User: The target is a DUF35 domain-containing protein from Actinomycetota, possibly just one domain of it: MTSVIPAVDYLRLGDEPHLVAHRCDQCGALYFDRRNACARCSATTFSASRLSNEGVIRAYTVVQRGAKSGPFTSVVVDLVGGGVVKANLVGPTGSGDLHPGTKVRLVTFKAGVDDDGTVAMAFGYEPMGAAAP
The starting design is a 73-residue minibinder: MDIYFYVRGNTIIVYVDRPITDDEAVEIVNAILELLLEAEEGKDEEMYERYKGVDAIEIYAGTQSYDVDIYIN

Co-folded model of the target and the binder:
């Protein structure tokens, strides 16, 4: 049986993969990194908060030339219910009708395999609502 | 890794003192995008004026280069 681990510690795998952030108990600010104190309100207590798998593109970049993998798109996603996440857009070479405001959802993909055969799973986002080919 | 960058017209020019991986290029692009989004908020007039209108990044790292388009709204 092949071992599978998340590529980043804030990605939770399982039946429904999702992201978890540290939420400031006082003001609700979200952080992926552990913090001693909230950057917004200085409170020191945090709780785990599951982030929505859905959001909208706030901004994106397209690497047009230079990457070994060919052109690819990186997105900044405003998550439903709060949080901002940067990740790659997942799918065939550069998604179709992208614009700020495009709705997206979290997907996972195989990022690599270590010497023991352990698979590292990463996450990205794919557009929602478009007719799939 | 030593990085210099500056604005030329509507493009941020980035120089890196060594070749980089695609993942490292993504890290640079994401850091610059974060800077641009912060500037767009307008809390700092100097940042806003310096970066308004930027829509591209060019990265030069040894013999490698990356051309990047930016879309914000």
């Amino acid at each position: 049986m092949t071992s599978v681990i998340p590529a980043v510690d804030y990605l939770r795998l399982g039946d429904e993969p999702h992201l978890v952030a540290h939420r400031c108990d006082q003001c609700g600010a979200l952080y992926f990194d552990r913090r001693n104190a909230c950057a917004r309100c200085s409170a020191t207590t945090f709780s785990a908060s599951r982030l929505s798998n859905e959001g909208v593109i706030r901004a994106y970049t397209v690497v047009q030339r230079g990457a070994k993998s060919g052109p690819f798109t990186s997105v900044v996603v405003d998550l439903v219910g709060g949080g901002v996440v940067k990740a790659n857009l997942v799918g065939p070479t550069g998604s179709g009708d992208l614009h700020p405001g495009t709705k997206v959802r979290l997907v996972t993909f195989k990022a690599g395999v270590d010497d023991d055969g352990t698979v590292a799973m990463a996450f990205g986002y794919e557009p929602m609502g478009a007719a799939a080919p | 890794m030593d990085i210099y960058f500056y604005v030329r017209g509507n493009t941020i020019i980035v120089y890196v003192d060594r070749p980089i991986t695609d993942d490292e290029a993504v890290e640079i692009v994401n850091a610059i995008l974060e800077l641009l989004l912060e500037a767009e908020e307008g809390k700092d007039e100097e940042m806003y004026e310096r970066y308004k209108g930027v829509d591209a990044i060019e990265i030069y790292a040894g013999t490698q280069s990356y051309d990047v388009d930016i879309y914000i709204n």
Where do they meet?

Reply: The binder's fourth strand pairs through backbone hydrogen bonds with the target strand running from Tyr60 to Arg65. The binder's first helix lies across the target's Thr61, Phe72, Val76 and Lys86 and reaches its Ala67–Lys68 loop. All structures and outcomes here are model predictions, untested by experiment.

User: What about Asn30→Phe? This helix residue rests against the target's Lys86.

Reply: It is expected to help, and the mutant becomes the current lead. The ring keeps Lys86 and adds the target's Ser74, Val76 and Ala87, probably covering nonpolar surface that the small, polar asparagine leaves open.

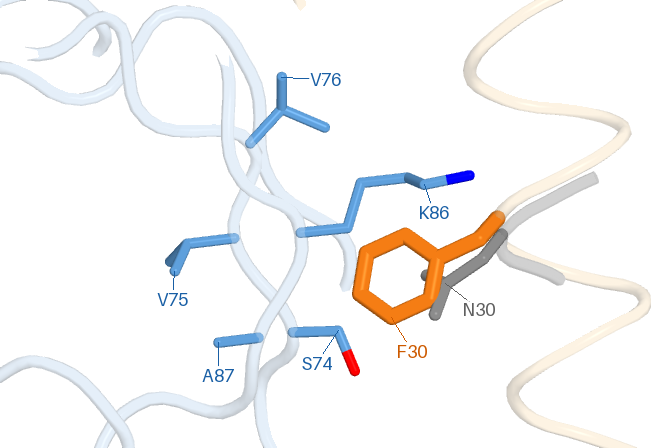
Asn30→Phe by the target's Ser74, Val75, Val76, Lys86 and Ala87, with the old side chain gray, the new orange and target residues blue. Throughout, dashed lines are the polar contacts of just the one model drawn; a bond that most other predictions lack is treated as absent in the text.

User: And Val26→Met/Ser65→Gly/Tyr66→Phe/Tyr71→Phe? On the target, Val26 touches Phe72, Ser65 grazes Arg65 and Gly66, Tyr66 meets Gly66 and Ala67, and Tyr71 lies against Tyr60 and Val62.

Reply: This set is expected to hurt, so the lead stays. Most contacts persist, though Phe71 loses the target's Val62 and the binder's Asp22 gains a hydrogen bond to the target's Ser69. Glycine might loosen the strand, but no single cause is clear.

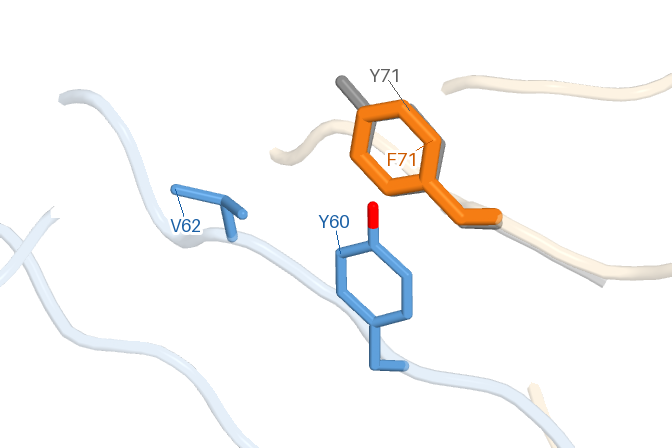
Tyr71→Phe beside the target's Tyr60 and Val62.

User: What of Asp22→Thr/Glu34→Ile/Tyr66→Asp/Ile72→Pro? Asp22 sits against the target's Ala67 and Lys68, bonding to the latter's backbone. Glu34 forms a salt bridge with its Lys86, Tyr66 covers its Gly66 and Ala67, and Ile72 touches its Ala59.

Reply: The mutant is expected to hurt badly and is dropped. No reliable binding arrangement emerges. Losing a charge pair and an aromatic ring while placing proline just after the pairing strand could all contribute.

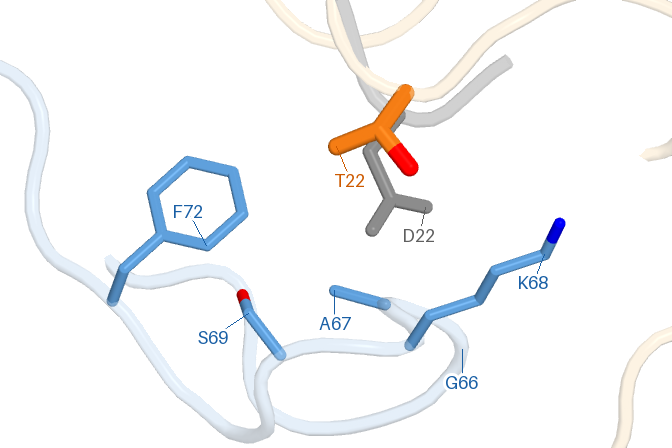
Asp22→Thr overlaid on the lead's pose, near the target's Gly66–Ser69 loop and Phe72.

User: How does Val29→Glu/Phe30→Ile/Ser65→Thr/Tyr71→Lys fare? Val29 touches the target's Thr61, Phe30 covers the patch around its Val76, Ser65 skims its Arg65, and Tyr71 pairs with its Tyr60.

Reply: Expect it to hurt greatly; the lead is unchanged. The model cannot place this binder confidently. Glu29 may bury a charge against the target, and isoleucine may be too short to replace the ring at 30.

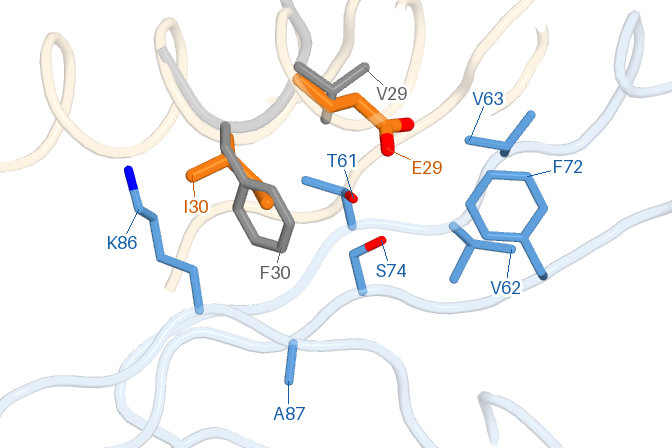
Phe30→Ile and Val29→Glu superimposed on the lead's pose, with target residues including Thr61, Ser74 and Lys86.

User: Consider Val26→Thr/Phe30→Gln/Leu33→Lys/Ser65→Tyr. The first three face the target's Phe72, its Val76 patch, and its Ala59, Thr61 and Val76, respectively; Ser65 is peripheral.

Reply: These are expected to hurt severely and are not kept. The binder's position becomes uncertain, plausibly because three nonpolar helix residues turn polar or charged. Burying such groups means shedding water, which is costly without a bonding partner.

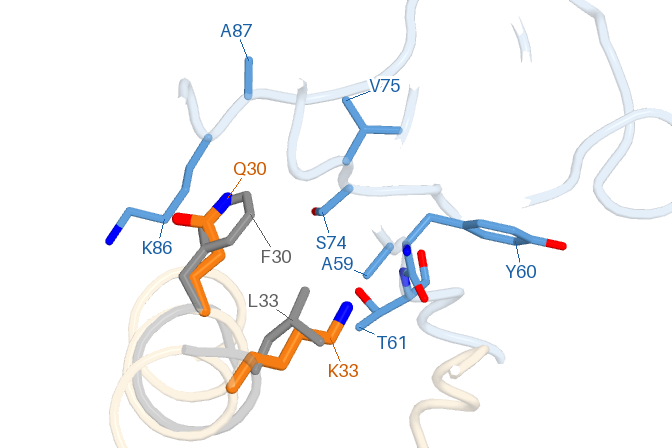
Phe30→Gln and Leu33→Lys laid onto the lead's pose, near the target's Ala59, Thr61, Ser74 and Lys86.

User: What about Tyr71→His alone? The tyrosine has a backbone bond to the target's Tyr60 and touches both it and Val62.

Reply: Little change is expected, so Tyr71 stays. Histidine keeps the bond and packing with the target's Tyr60 but loses Val62, suggesting that the latter contact matters little.

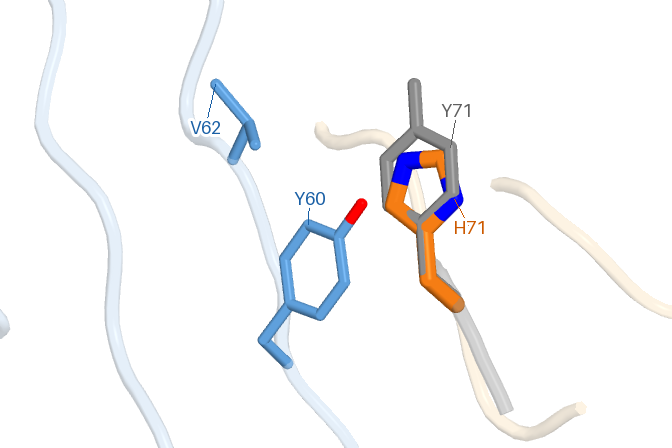
Tyr71→His next to the target's Tyr60 and Val62.

User: And Asp22→Glu/Leu37→Ile/Ser65→Gln? Asp22 holds the target's Ala67 and Lys68, Leu37 touches its Arg58, Ala59 and Val76, and Ser65 brushes its Arg65 and Gly66.

Reply: The combination is expected to hurt and is set aside. Glu22 keeps its bond to the backbone of the target's Lys68 but no longer packs against that residue, and the binder's Tyr66 loses the target's Ala67. Ile37 and Gln65 keep the old contacts, so a looser fit at the loop may be responsible.

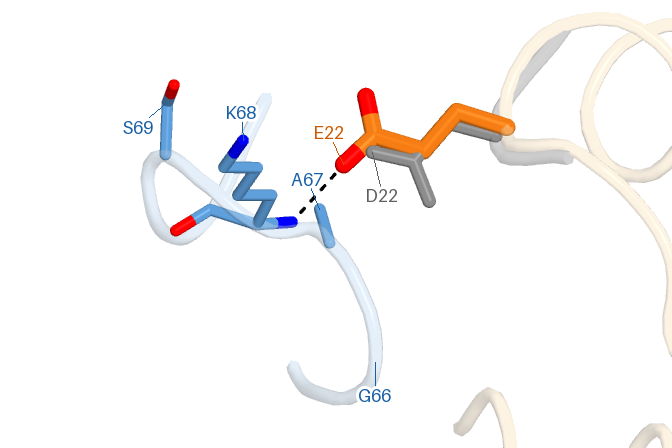
Asp22→Glu at the target's Gly66, Ala67, Lys68 and Ser69.

User: What about Asp22→Glu/Val26→Gln/Glu34→Asp/Leu37→Ile? Asp22 and Leu37 start as just described, Val26 touches the target's Phe72, and Glu34 pairs with its Lys86.

Reply: Together they are expected to help, and all four enter the current lead. Gln26 keeps the target's Phe72 and hydrogen-bonds to its Ser74 and Asn88. Glu22 adds bonds to its Ser69, and Asp34 retains the salt bridge, while Leu33 and Ile37 lose its Ala59. The added hydrogen bonds probably explain the gain. Glu22 and Ile37 also appear in the previous mutant, so their value may depend on context.

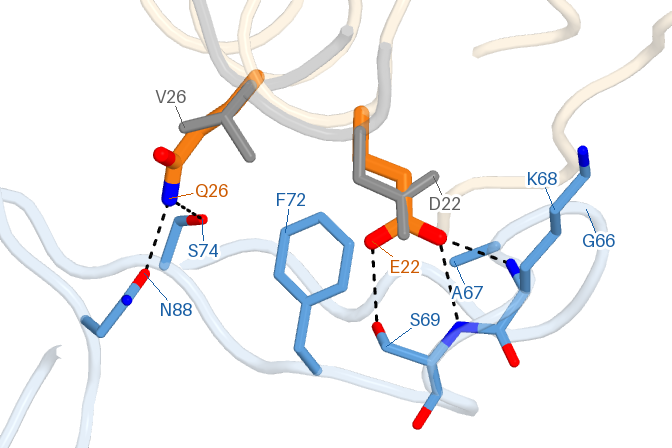
Asp22→Glu and Val26→Gln with the target's Gly66–Ser69 loop, Phe72, Ser74 and Asn88.

User: What does Tyr66→Trp do? The tyrosine lies on the target's Gly66 and Ala67.

Reply: It is expected to be roughly neutral and is not adopted. Tryptophan also reaches the target's Val63, while the binder's Ile37 loses the target's Val76. There seems to be room for a larger ring, with no net reward.

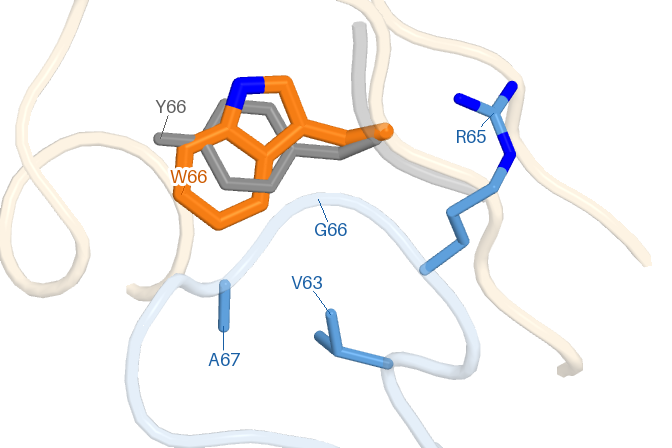
Tyr66→Trp near the target's Val63, Arg65, Gly66 and Ala67.

User: How about Val29→Phe/Phe30→Leu/Leu33→Phe? These helix residues cover the target's Thr61, Val76 and their surroundings.

Reply: They are expected to hurt sharply, leaving the lead in place. No dependable complex is predicted. All three remain hydrophobic, so shape is the likely problem: rings at 29 and 33 may crowd the sheet while leucine underfills the space at 30.

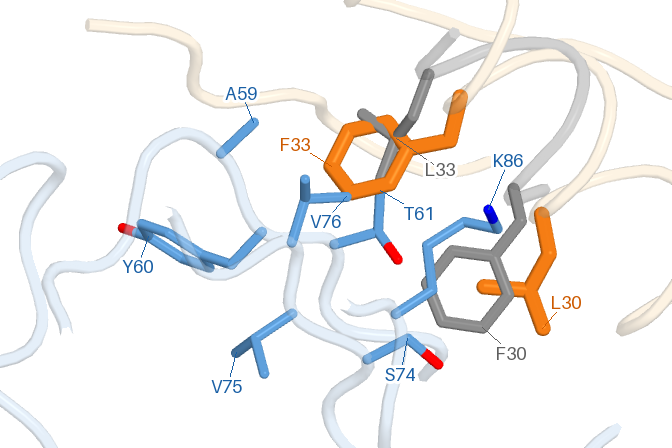
Leu33→Phe and Phe30→Leu with target residues including Thr61, Val76 and Lys86.

User: And Asp2→Arg/Asp55→Thr/Ser65→Gln/Tyr66→Phe? Neither loop aspartate steadily touches the target, Ser65 grazes its Arg65 and Gly66, and Tyr66 covers its Gly66 and Ala67.

Reply: No real difference is expected, and the lead stands. Arg2 and Thr55 stay clear, Gln65 remains marginal, and Phe66 keeps only the target's Gly66. The tyrosine hydroxyl appears dispensable.

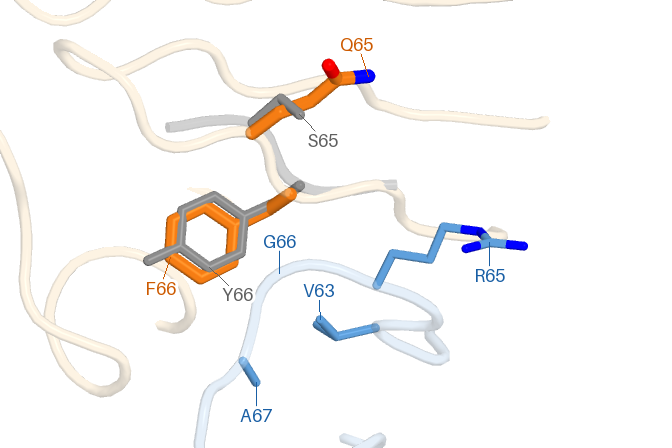
Tyr66→Phe and Ser65→Gln beside the target's Val63, Arg65, Gly66 and Ala67.

User: What about Ile37→Trp/Asp69→Leu/Ile72→Thr/Asn73→Tyr? On the target, Ile37 touches Arg58 and Val76, Asp69 bonds to Gln64 and the Val62 backbone, Ile72 meets Ala59, and Asn73 skims Arg58 and Pro100.

Reply: This mutant is expected to hurt considerably and is discarded. Thr72 and Tyr73 gain bonds to the target's backbone at Arg58 and Gly101. However, Leu69 cannot hydrogen-bond to its Gln64, Trp37 and Leu33 lose its Val76, and Gln26 loses its Phe72. Gains at the tail apparently cannot offset a less snug helix and the missing bond.

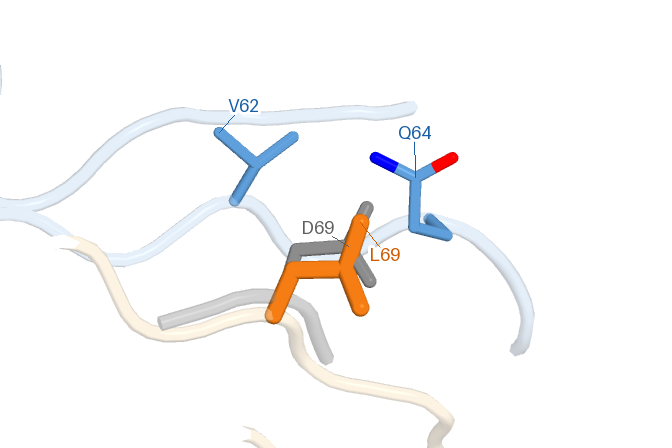
Asp69→Leu facing the target's Val62 and Gln64.

User: What of Ala25→Val/Ser65→Gln/Tyr66→Phe? Ala25, on the helix, has no steady target contact; Ser65 brushes the target's Arg65 and Gly66, and Tyr66 covers its Gly66 and Ala67.

Reply: The trio is expected to help and gives the current lead. Val25 just reaches the target's Val63 and Phe72, while positions 65 and 66 keep their contacts. Gln26 shifts its packing from the target's Phe72 to Ser74, and Ile37 loses the target's Val76. Gln65 and Phe66 also occur in a neutral mutant, which points to Val25 filling a small gap, though it is not tested alone.

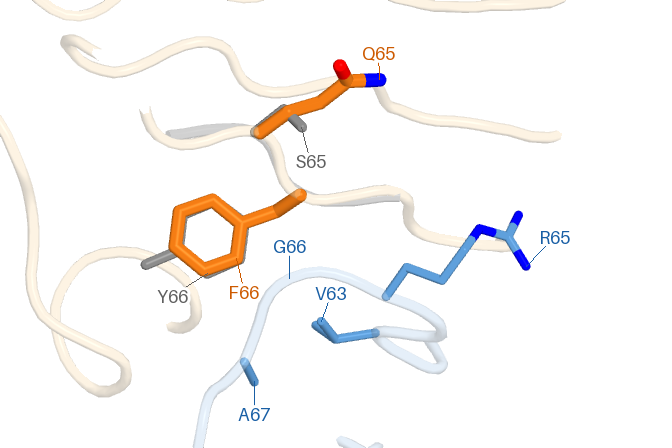
Tyr66→Phe and Ser65→Gln against the target's Val63, Arg65, Gly66 and Ala67.

User: And Lys43→Tyr? This loop lysine makes no lasting target contact.

Reply: The expected result is about the same, so lysine stays. Tyrosine finds no steady partner either, presumably being too far away.

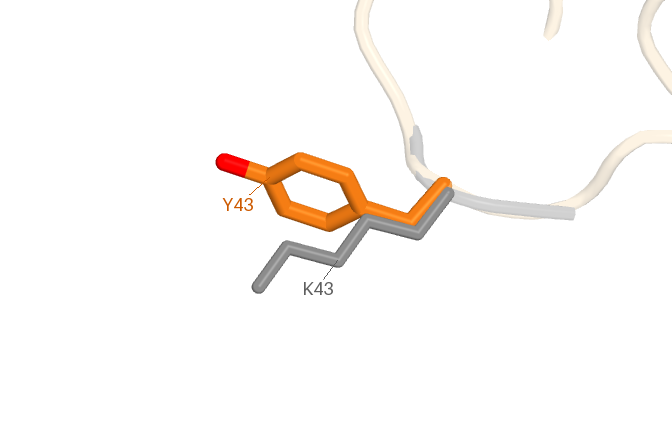
Lys43→Tyr, with no target residue close enough to draw.

User: How does Glu41→Pro/Phe66→Asn/Ile70→Val/Tyr71→Phe do? Glu41 forms a salt bridge with the target's Arg58, Phe66 covers its Gly66 and Ala67, Ile70 grazes its Tyr60 and Thr61, and Tyr71 pairs with its Tyr60.

Reply: It is expected to hurt a great deal and is not carried forward. Pro41 loses the salt bridge, Asn66 trades ring packing for a bond to the backbone of the target's Gln64, and the binder's Asp67 loses its backbone pairing with the target's Arg65. Val70 and Phe71 stay engaged, so the damage probably lies at the helix end and the strand's start.

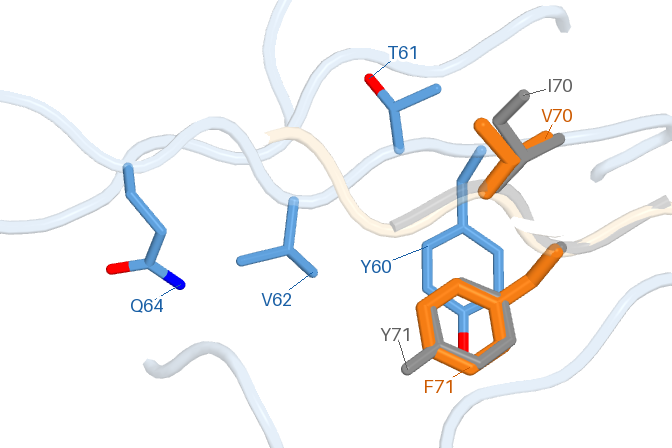
Tyr71→Phe and Ile70→Val along the target's Tyr60, Thr61, Val62 and Gln64.

User: What about Gln26→Thr/Leu33→Met/Glu40→Arg/Ile72→Val? Gln26 bonds to the target's Ser74 and Asn88, Leu33 touches its Thr61 and Val76, Glu40 has no steady partner, and Ile72 meets its Ala59.

Reply: Expect these to hurt substantially; the lead holds. Met33 and Val72 keep the old contacts and Arg40 gains none. Thr26 loses both hydrogen bonds, and the target's Val76 now meets Ile37 instead of Phe30. Threonine's shorter reach is a likely contributor.

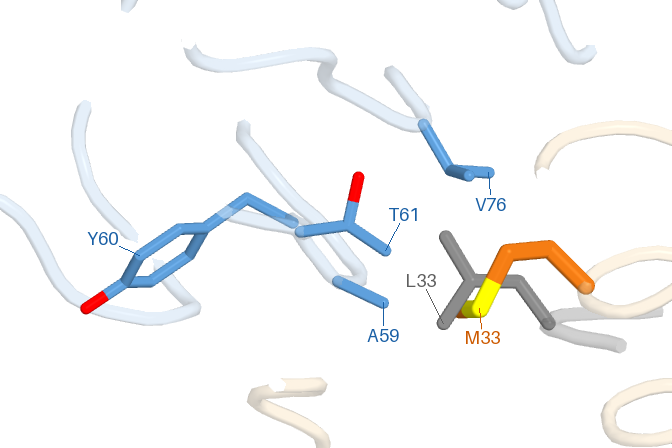
Leu33→Met by the target's Ala59, Tyr60, Thr61 and Val76.

User: And Phe30→Leu/Glu41→Asp/Phe66→Tyr/Tyr71→Pro? On the target, Phe30 spans Ser74 to Val76 plus Lys86 and Ala87, Glu41 pairs with Arg58, Phe66 covers Gly66 and Ala67, and Tyr71 bonds to the Tyr60 backbone.

Reply: This set is expected to hurt heavily and is left out. The model finds no convincing placement. Proline lacks a backbone NH and may disrupt strand pairing, while leucine gives up the ring at 30.

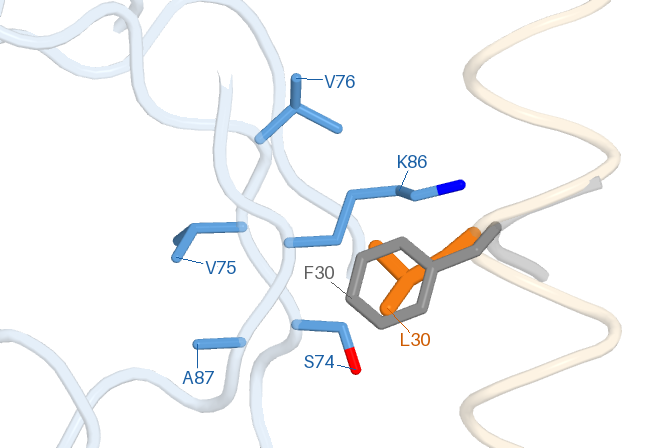
Phe30→Leu near the target's Ser74, Val75, Val76, Lys86 and Ala87.

User: Which design comes out best overall?

Reply: The one carrying Asp22→Glu/Ala25→Val/Val26→Gln/Asn30→Phe/Glu34→Asp/Leu37→Ile/Ser65→Gln/Tyr66→Phe. It is predicted to be far better than the start, with a confidently modelled interface.
Its sequence is: MDIYFYVRGNTIIVYVDRPITEDEVQEIVFAILDLLIEAEEGKDEEMYERYKGVDAIEIYAGTQQFDVDIYIN

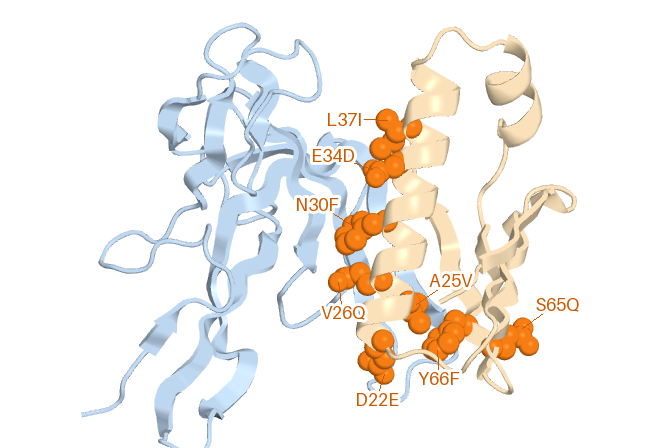
The whole final complex, with the target pale blue, the binder pale orange and side chains that differ from the start as orange spheres.

User: So what does this target want from a binder?

Reply: The predictions favor a strand paired with the target's Tyr60–Arg65 edge through binder positions 67, 69 and 71. Asp67 and Asp69 add side-chain links to the target's Arg65 and Gln64, Val68 packs against its Thr61 and Val63, and positions 66 and 71 accept more than one kind of ring.

On the helix, the best-supported choice is Phe30 over the target's Val76 patch, the only gain traced to a single mutation. The predictions also favor modest nonpolar residues at 25, 29 and 33, glutamine at 26 reaching the target's Ser74 and Asn88, and acids at 22, 34 and 41 for its Lys68–Ser69 loop, Lys86 and Arg58.

They disfavor charges or large rings at 29 and 33, smaller residues at 30, small polar residues at 66, and proline at 41, 71 or 72, although each warning comes from mutations made in combination.